The target was the Clp protease adaptor ClpS from the Bacteroidota/Chlorobiota group.

Target sequence: MTQANKPASTEETLELEDVETSASEPWRVILYNDEDHTFEEVIAQLIKAIQCTREKASQLTFEVHHHGSAVVYEGEFDKALRVKAILEEIDLITEIKG

Starting nanobody, numbered sequentially: QLQLVESGGGLVQAGGSLRLSCTASGSIYLMGWFRQGPGKEREFVASIMSDGISTYYVDSVKGRFTISRDNAKNTLYLQMNSLKSEDTAVYYCAANRSESLTSYLHWGKGTRVTVSS

Folding the sequences together gives this model.
Amino acid sequence: MTQANKPASTEETLELEDVETSASEPWRVILYNDEDHTFEEVIAQLIKAIQCTREKASQLTFEVHHHGSAVVYEGEFDKALRVKAILEEIDLITEIKG
Amino acid sequence: QLQLVESGGGLVQAGGSLRLSCTASGSIYLMGWFRQGPGKEREFVASIMSDGISTYYVDSVKGRFTISRDNAKNTLYLQMNSLKSEDTAVYYCAANRSESLTSYLHWGKGTRVTVSS
């Protein structure tokens, strides 16, 4: 737990939730349902792609199954591309939206 | 053919509890509960994978409902606590035999839950 010191001035310069910058994380990786994969395959690949717990990966896989899709990553474009590439290693259907 | 039989429905006062059961005639990978309230579409409530641990809930029941299963008995449970009038519905057991991300293929006939104020 590193609630790093909240030195107001320094952090505000770098990451003020800069009124616009950190509040607008434009890139989302969307995972779509497909019947050619199993729950366990998707869970395993999600863990690999976004370095999450099995519990989180299971929740996302359930969401994909019940809702047709899920946002599995939200953040920087470079990482979104990496996540997408890893998911597509096993032919999962993904999309990046900005 | 795979059969799913629900039980445990009934009339209960708001704030009360009920436990629903669903017995399957064979092995199942994914099991879940759906419900259909008066004048509403059937909606998802909760599901559980064959590991008995991986669960998923619709937001409106989180913290109040608990899904579980006993694989030795091929039985699914839904513990419903802190019941509200909007929980009034026919509750259906649903299942997929396979691990595929397909729609639920097997359905029970339902058990009625009525929550009175």
């Amino acid at each position: 737990m590193t609630q790093a010191n909240k030195p107001a001035s320094t952090e505000e310069t770098l990451e003020l939730e800069d009124v616009e910058t950190s509040a607008s994380e434009p890139w989302r990786v969307i995972l779509y349902n497909d019947e050619d994969h199993t729950f366990e395959e998707v869970i395993a690949q999600l863990i690999k792609a976004i370095q999450c717990t099995r519990e989180k990966a299971s929740q996302l896989t359930f969401e994909v199954h019940h809702h047709g899709s899920a946002v599995v990553y939200e953040g920087e474009f470079d990482k979104a591309l990496r996540v997408k590439a890893i998911l597509e290693e096993i032919d999962l259907i993904t999309e990046i939206k900005g | 053919q795979l059969q799913l039989v629900e039980s445990g429905g009934g009339l209960v006062q708001a704030g009360g509890s009920l436990r629903l059961s669903c017995t399957a005639s064979g092995s199942i990978y994914l099991m879940g509960w759906f419900r259909q309230g008066p004048g509403k579409e059937r909606e998802f409530v909760a599901s559980i994978m064959s590991d008995g641990i991986s669960t998923y809930y619709v937001d409106s029941v989180k913290g109040r409902f608990t899904i579980s299963r006993d694989n030795a008995k091929n039985t699914l449970y839904l513990q419903m606590n802190s019941l509200k009038s909007e929980d009034t519905a026919v509750y259906y057991c649903a299942a997929n035999r396979s691990e595929s991300l397909t729609s639920y293929l097997h359905w029970g006939k339902g058990t009625r839950v009525t929550v009175s104020s």

All structures and binding effects here were computed and would need confirming by experiment.

## D51S

Binder D51, in CDR2, grazed target R54 and was swapped for serine. The sequence containing D51S was predicted to bind more loosely, so the starting nanobody remained the working design. The variant could not be placed reliably on the target. Removing a negative charge near an arginine may have cost an attraction that needed little direct contact.

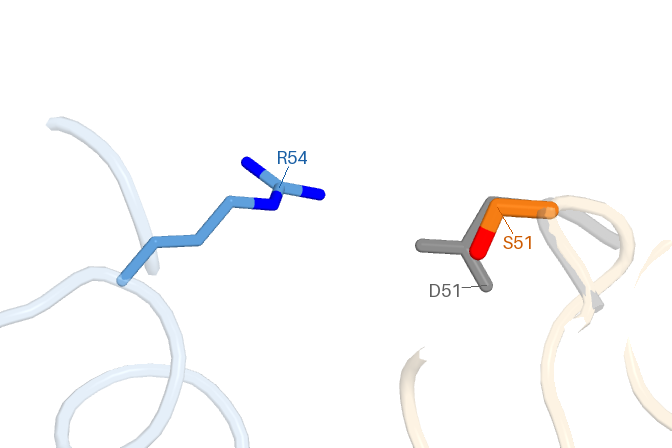
D51S beside target R54, with the old side chain gray, the new one orange and target residues blue. The close-ups each come from a single predicted structure, whose polar contacts are dashed; the text counts only contacts that most of the models share.

## S47F

Binder S47, just ahead of CDR2, lay lightly against target F62 and H66. Predicted binding with S47F worsened sharply, and the swap was dropped. No dependable bound structure emerged, but a phenyl ring probably needed more room than this spot offered.

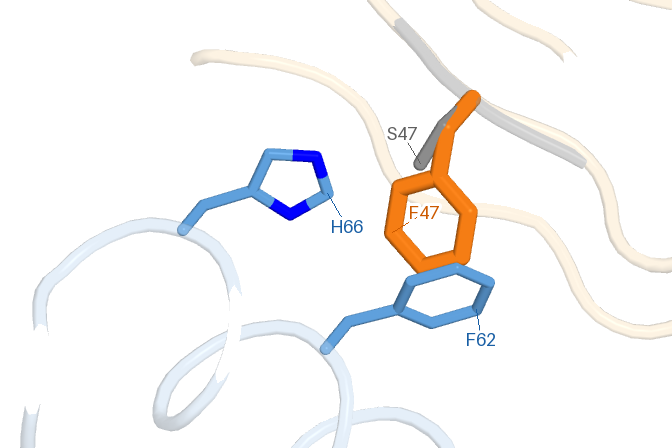
S47F laid onto the earlier design's pose, with target F62 and H66.

## T102G

In CDR3, binder T102 rested against target E35 and made a backbone hydrogen bond to target H65. Modelled binding by the T102G variant resembled that of the working design, which kept threonine. Glycine only brushed those two residues, suggesting that the threonine side chain contributed little.

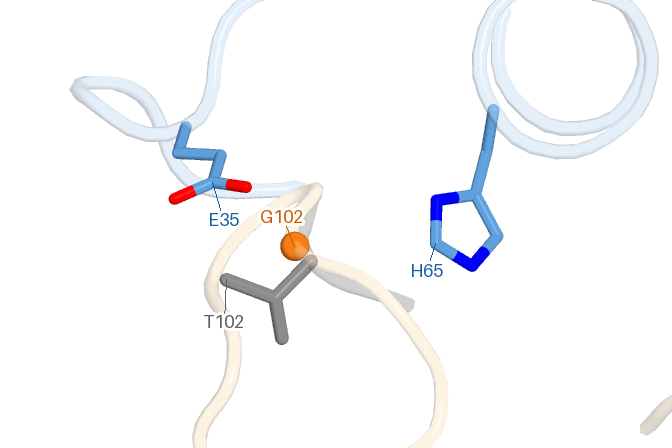
T102G with target E35 and H65.

## T102N

The same threonine, with its contacts to target E35 and H65, was next swapped for asparagine. With T102N applied, the hold on the target was expected to weaken greatly, and threonine stayed. The variant's placement was uncertain, leaving no contacts to explain the loss. Since glycine was tolerated, asparagine may have introduced a problem of its own, perhaps a different loop shape.

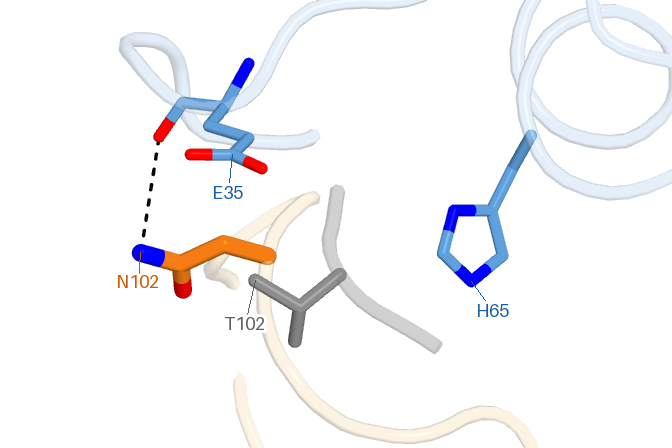
T102N with target E35 and H65.

## Y104T

Binder Y104, further along CDR3, both leaned on target H66 and hydrogen-bonded to it. The model suggested that Y104T left affinity far lower than before, so tyrosine was retained. No convincing complex was obtained. Threonine also carries a hydroxyl, but it probably lacked the reach and flat surface needed to engage the histidine.

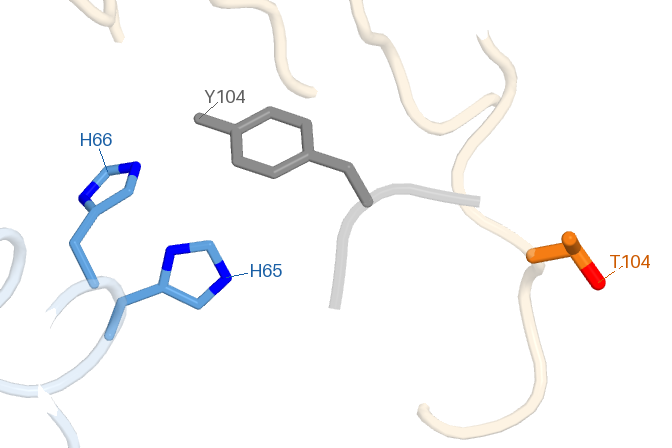
Y104T superimposed on the earlier design's pose, with target H65 and H66.

## Y29R

In CDR1, binder Y29 sat against target F39. The sequence containing Y29R was predicted to bind much more loosely and was set aside. Its position on the target was unresolved. A flexible, charged arginine was probably a poor substitute for an aromatic ring beside phenylalanine.

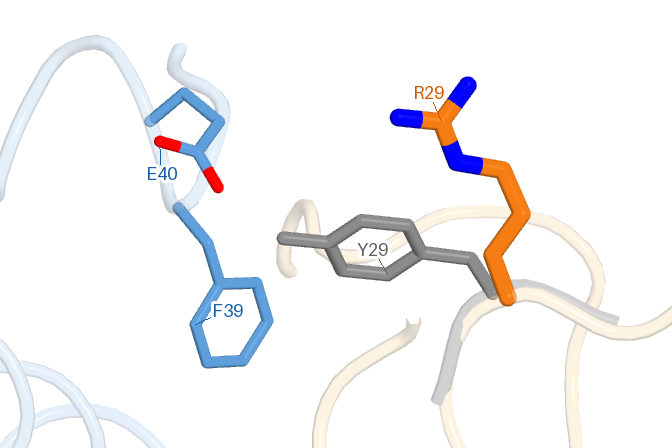
Y29R laid onto the earlier design's pose, with target F39 and E40.

## Y56L

Binder Y56, just after CDR2, lay across target F62, E63 and H66 and hydrogen-bonded to target H67. Computed binding with Y56L worsened greatly, and the swap was not kept. The new contacts could not be established. Leucine preserved hydrophobic character but gave up the broad ring and the hydroxyl, either of which may have mattered.

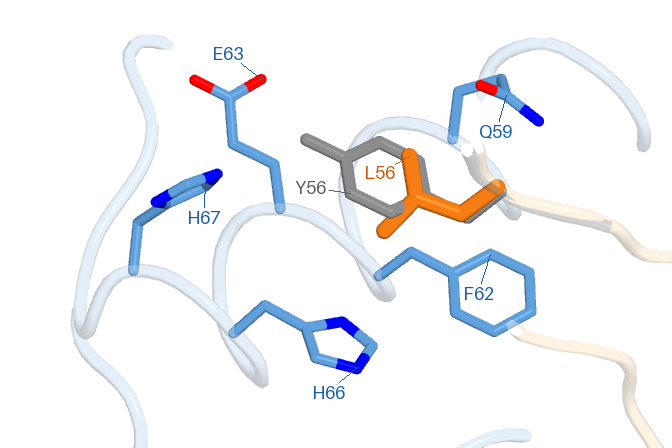
Y56L superimposed on the earlier design's pose, with target Q59, F62, E63, H66 and H67.

## Y56W

Tryptophan then replaced the same tyrosine, which touched target F62, E63, H66 and H67. Predicted binding by the Y56W variant trailed far behind that of the working design, so Y56 stayed. Again no trustworthy complex emerged. With both leucine and a larger aromatic disfavored, the site seemed to need tyrosine's particular shape, its hydroxyl, or both.

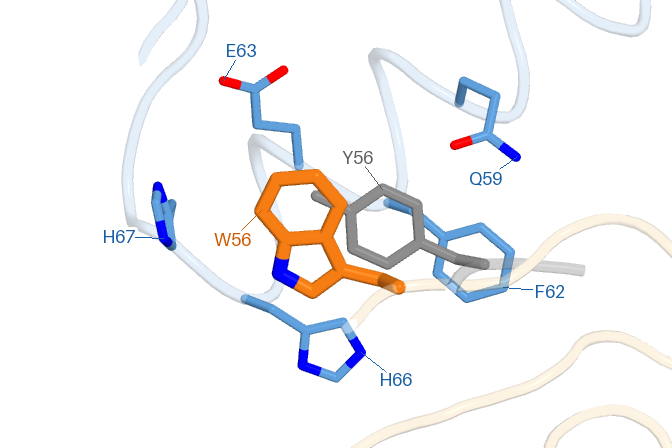
Y56W with target Q59, F62, E63, H66 and H67.

## M49L

Binder M49, in CDR2, pressed into a hydrophobic patch formed by target F39, I43 and F62. With M49L applied, binding was expected to strengthen greatly, and this variant became the working design. Leucine kept the contacts with both phenylalanines but lost the one with I43. The gain may have come from fit, as a branched, less flexible side chain gives up less freedom when it settles against the rings.

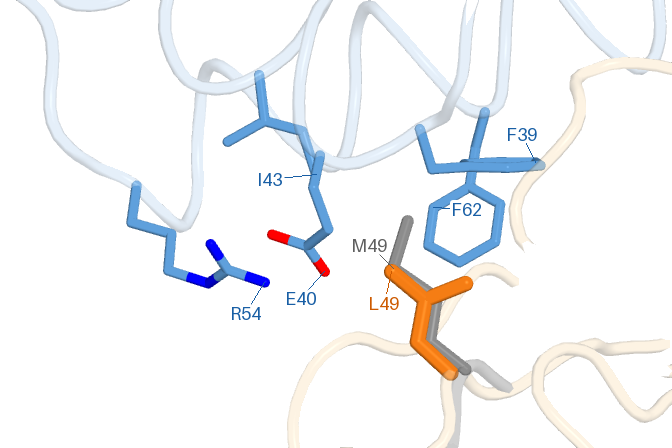
M49L with target F39, E40, I43, R54 and F62.

## L105E

Binder L105, near the end of CDR3, had no consistent contact with the target. The model suggested that L105E left affinity higher than before, and the swap joined M49L in the working design. Glutamate made no lasting contact either, so the interface did not explain the gain. A charged side chain may have better suited the loop's surroundings.

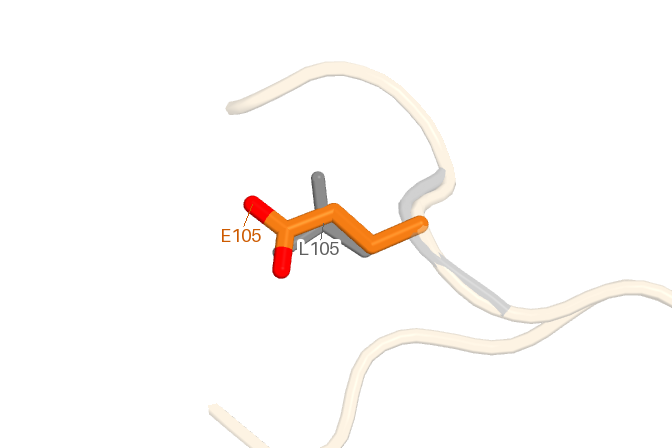
L105E, with no target residue close enough to be drawn.

## S103P

Binder S103, in CDR3, only skimmed target E35 and H65. The sequence containing S103P was predicted to bind more tightly, and it became the working design, carrying M49L and L105E along. Proline touched the same residues just as lightly. Its ring restricts the backbone, so it may have helped hold the loop in its bound shape.

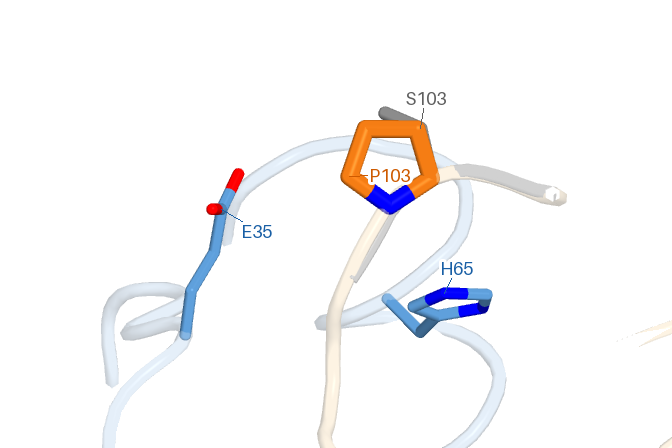
S103P with target E35 and H65.

## L30K

In the working design, binder L30 of CDR1 rested on target F39. Modelled binding with L30K worsened sharply, and leucine was kept. Lysine still met F39 and added a hydrogen bond to target H65, as did the backbone of binder L101. However, packing was lost between binder L101 and target T38, and between binder Y104 and target H65. The new bonds probably could not repay those losses and the cost of placing a charge in a hydrophobic patch.

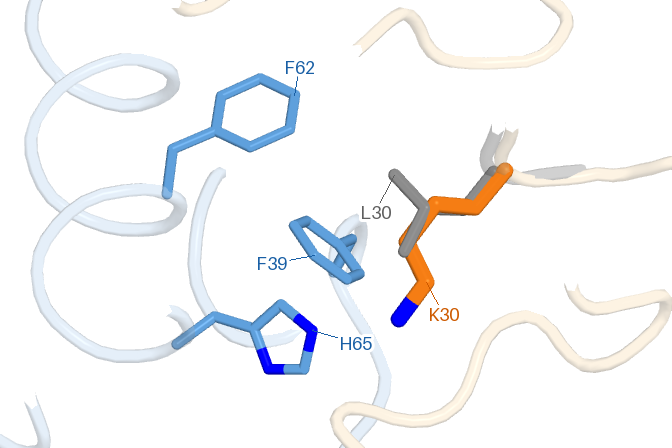
L30K with target F39, F62 and H65.

## Y104L

By this stage, binder Y104 lay against target H65 and H66 and hydrogen-bonded to the latter. Computed binding by the Y104L variant trailed that of the working design, which stayed unchanged. Leucine made no sustained target contact, although binder S47 gained a hydrogen bond to target H66 and binder Y56 gained packing against target H67. As with threonine, the likely cost was losing tyrosine's reach to the histidines.

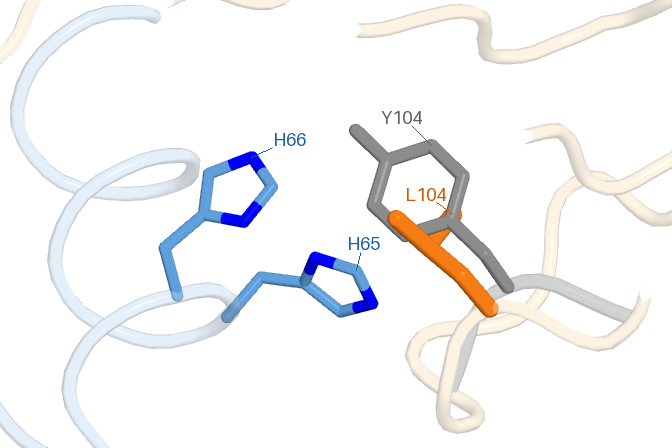
Y104L with target H65 and H66.

## S54W

Binder S54, in CDR2, made glancing contact with target R54, S58 and F62. With S54W applied, binding was expected to weaken, so serine remained. Tryptophan packed against all three and target E55, while binder L101 traded packing against target H37 for target N33 and V42. The salt bridge from binder D51 to target R54 disappeared, as did the hydrogen bond from binder Y29 to target E40. The added bulk may have shifted the binder enough to break these polar links.

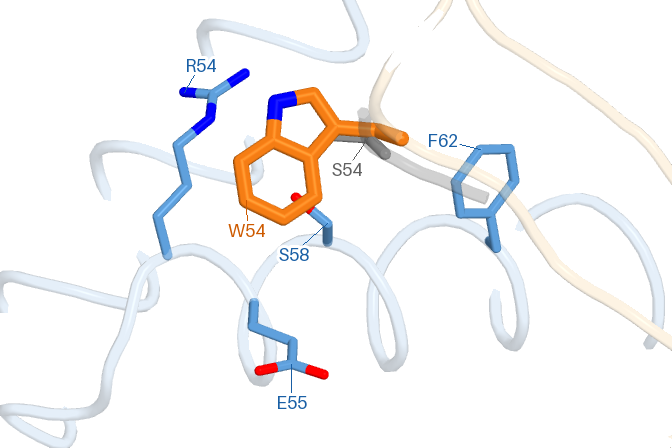
S54W with target R54, E55, S58 and F62.

## T102K

Binder T102 still rested on target E35, with its backbone bonded to target H65. The model suggested that T102K left affinity about where it was, and the swap was not adopted. Lysine preserved both contacts, and binder S100 gained a hydrogen bond to the backbone of target E35. A positive charge beside that glutamate brought no evident benefit, perhaps because water screened it.

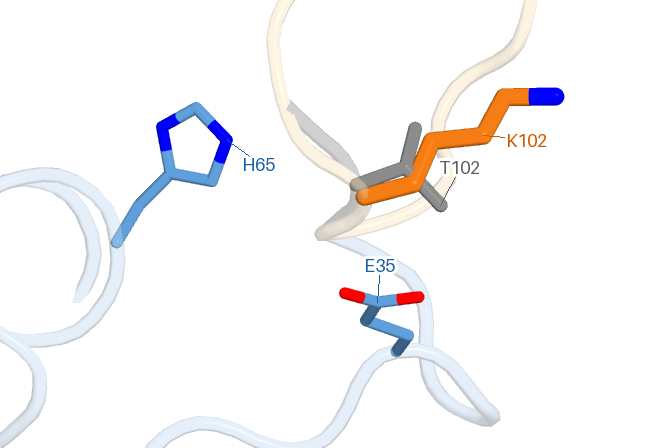
T102K with target E35 and H65.

## T102Q

Glutamine was also tried in place of binder T102, beside target E35 and H65. The sequence containing T102Q was predicted to bind with essentially unchanged tightness, and threonine stayed. The packing and backbone bond persisted, and binder S100 again bonded to the backbone of target E35. The position appeared largely indifferent to its side chain, which suggested that asparagine's trouble lay in its geometry rather than in simply carrying an amide.

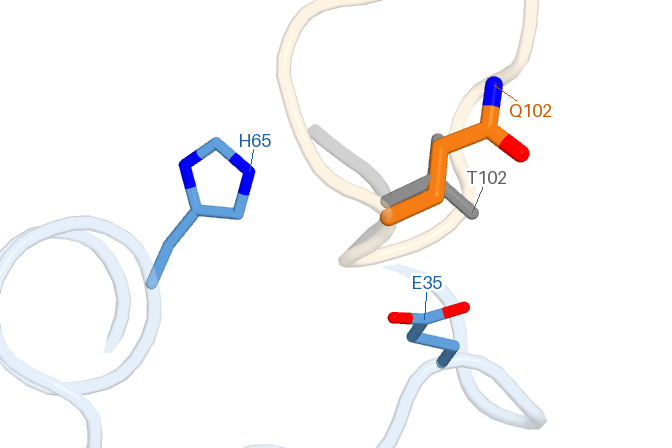
T102Q with target E35 and H65.

## The resulting design and the target's preferences

The best design combined M49L, L105E and S103P and was predicted to bind far better than the starting nanobody.

Its sequence: QLQLVESGGGLVQAGGSLRLSCTASGSIYLMGWFRQGPGKEREFVASILSDGISTYYVDSVKGRFTISRDNAKNTLYLQMNSLKSEDTAVYYCAANRSESLTPYEHWGKGTRVTVSS

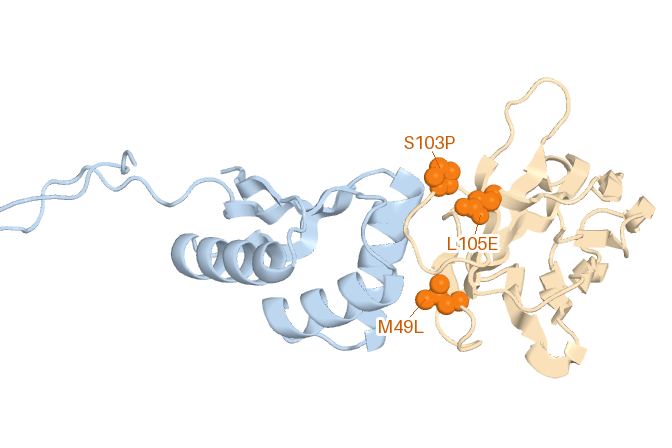
The whole final complex, with the target pale blue, the binder pale orange and the side chains that differ from the start as orange spheres.

The predictions favored uncharged, well-fitting side chains around target F39 and F62: tyrosine at binder position 29 and leucines at 30 and 49. Along the target helix from F62 to H67, they favored tyrosines at binder positions 56 and 104, each supplying a ring and a hydrogen bond to a histidine. Aspartate was preferred over serine at binder position 51, opposite target R54.

Other modelled contacts were never tested by a swap. Binder F44 lay against target H66, and binder T55 made a backbone hydrogen bond to target Q59. Binder E99 and L101 paired backbone to backbone with target F39 and H37, respectively. In the same binder loop, proline at 103 and glutamate at 105 were favored despite little or no contact, while 102 accepted glycine, lysine or glutamine.

The predictions argued against positive charge at binder positions 29 and 30, bulky aromatics at 47 and 54, asparagine at 102, and every replacement tried for Y56 or Y104. They favored preserving the existing packing and polar links over adding contacts at their expense.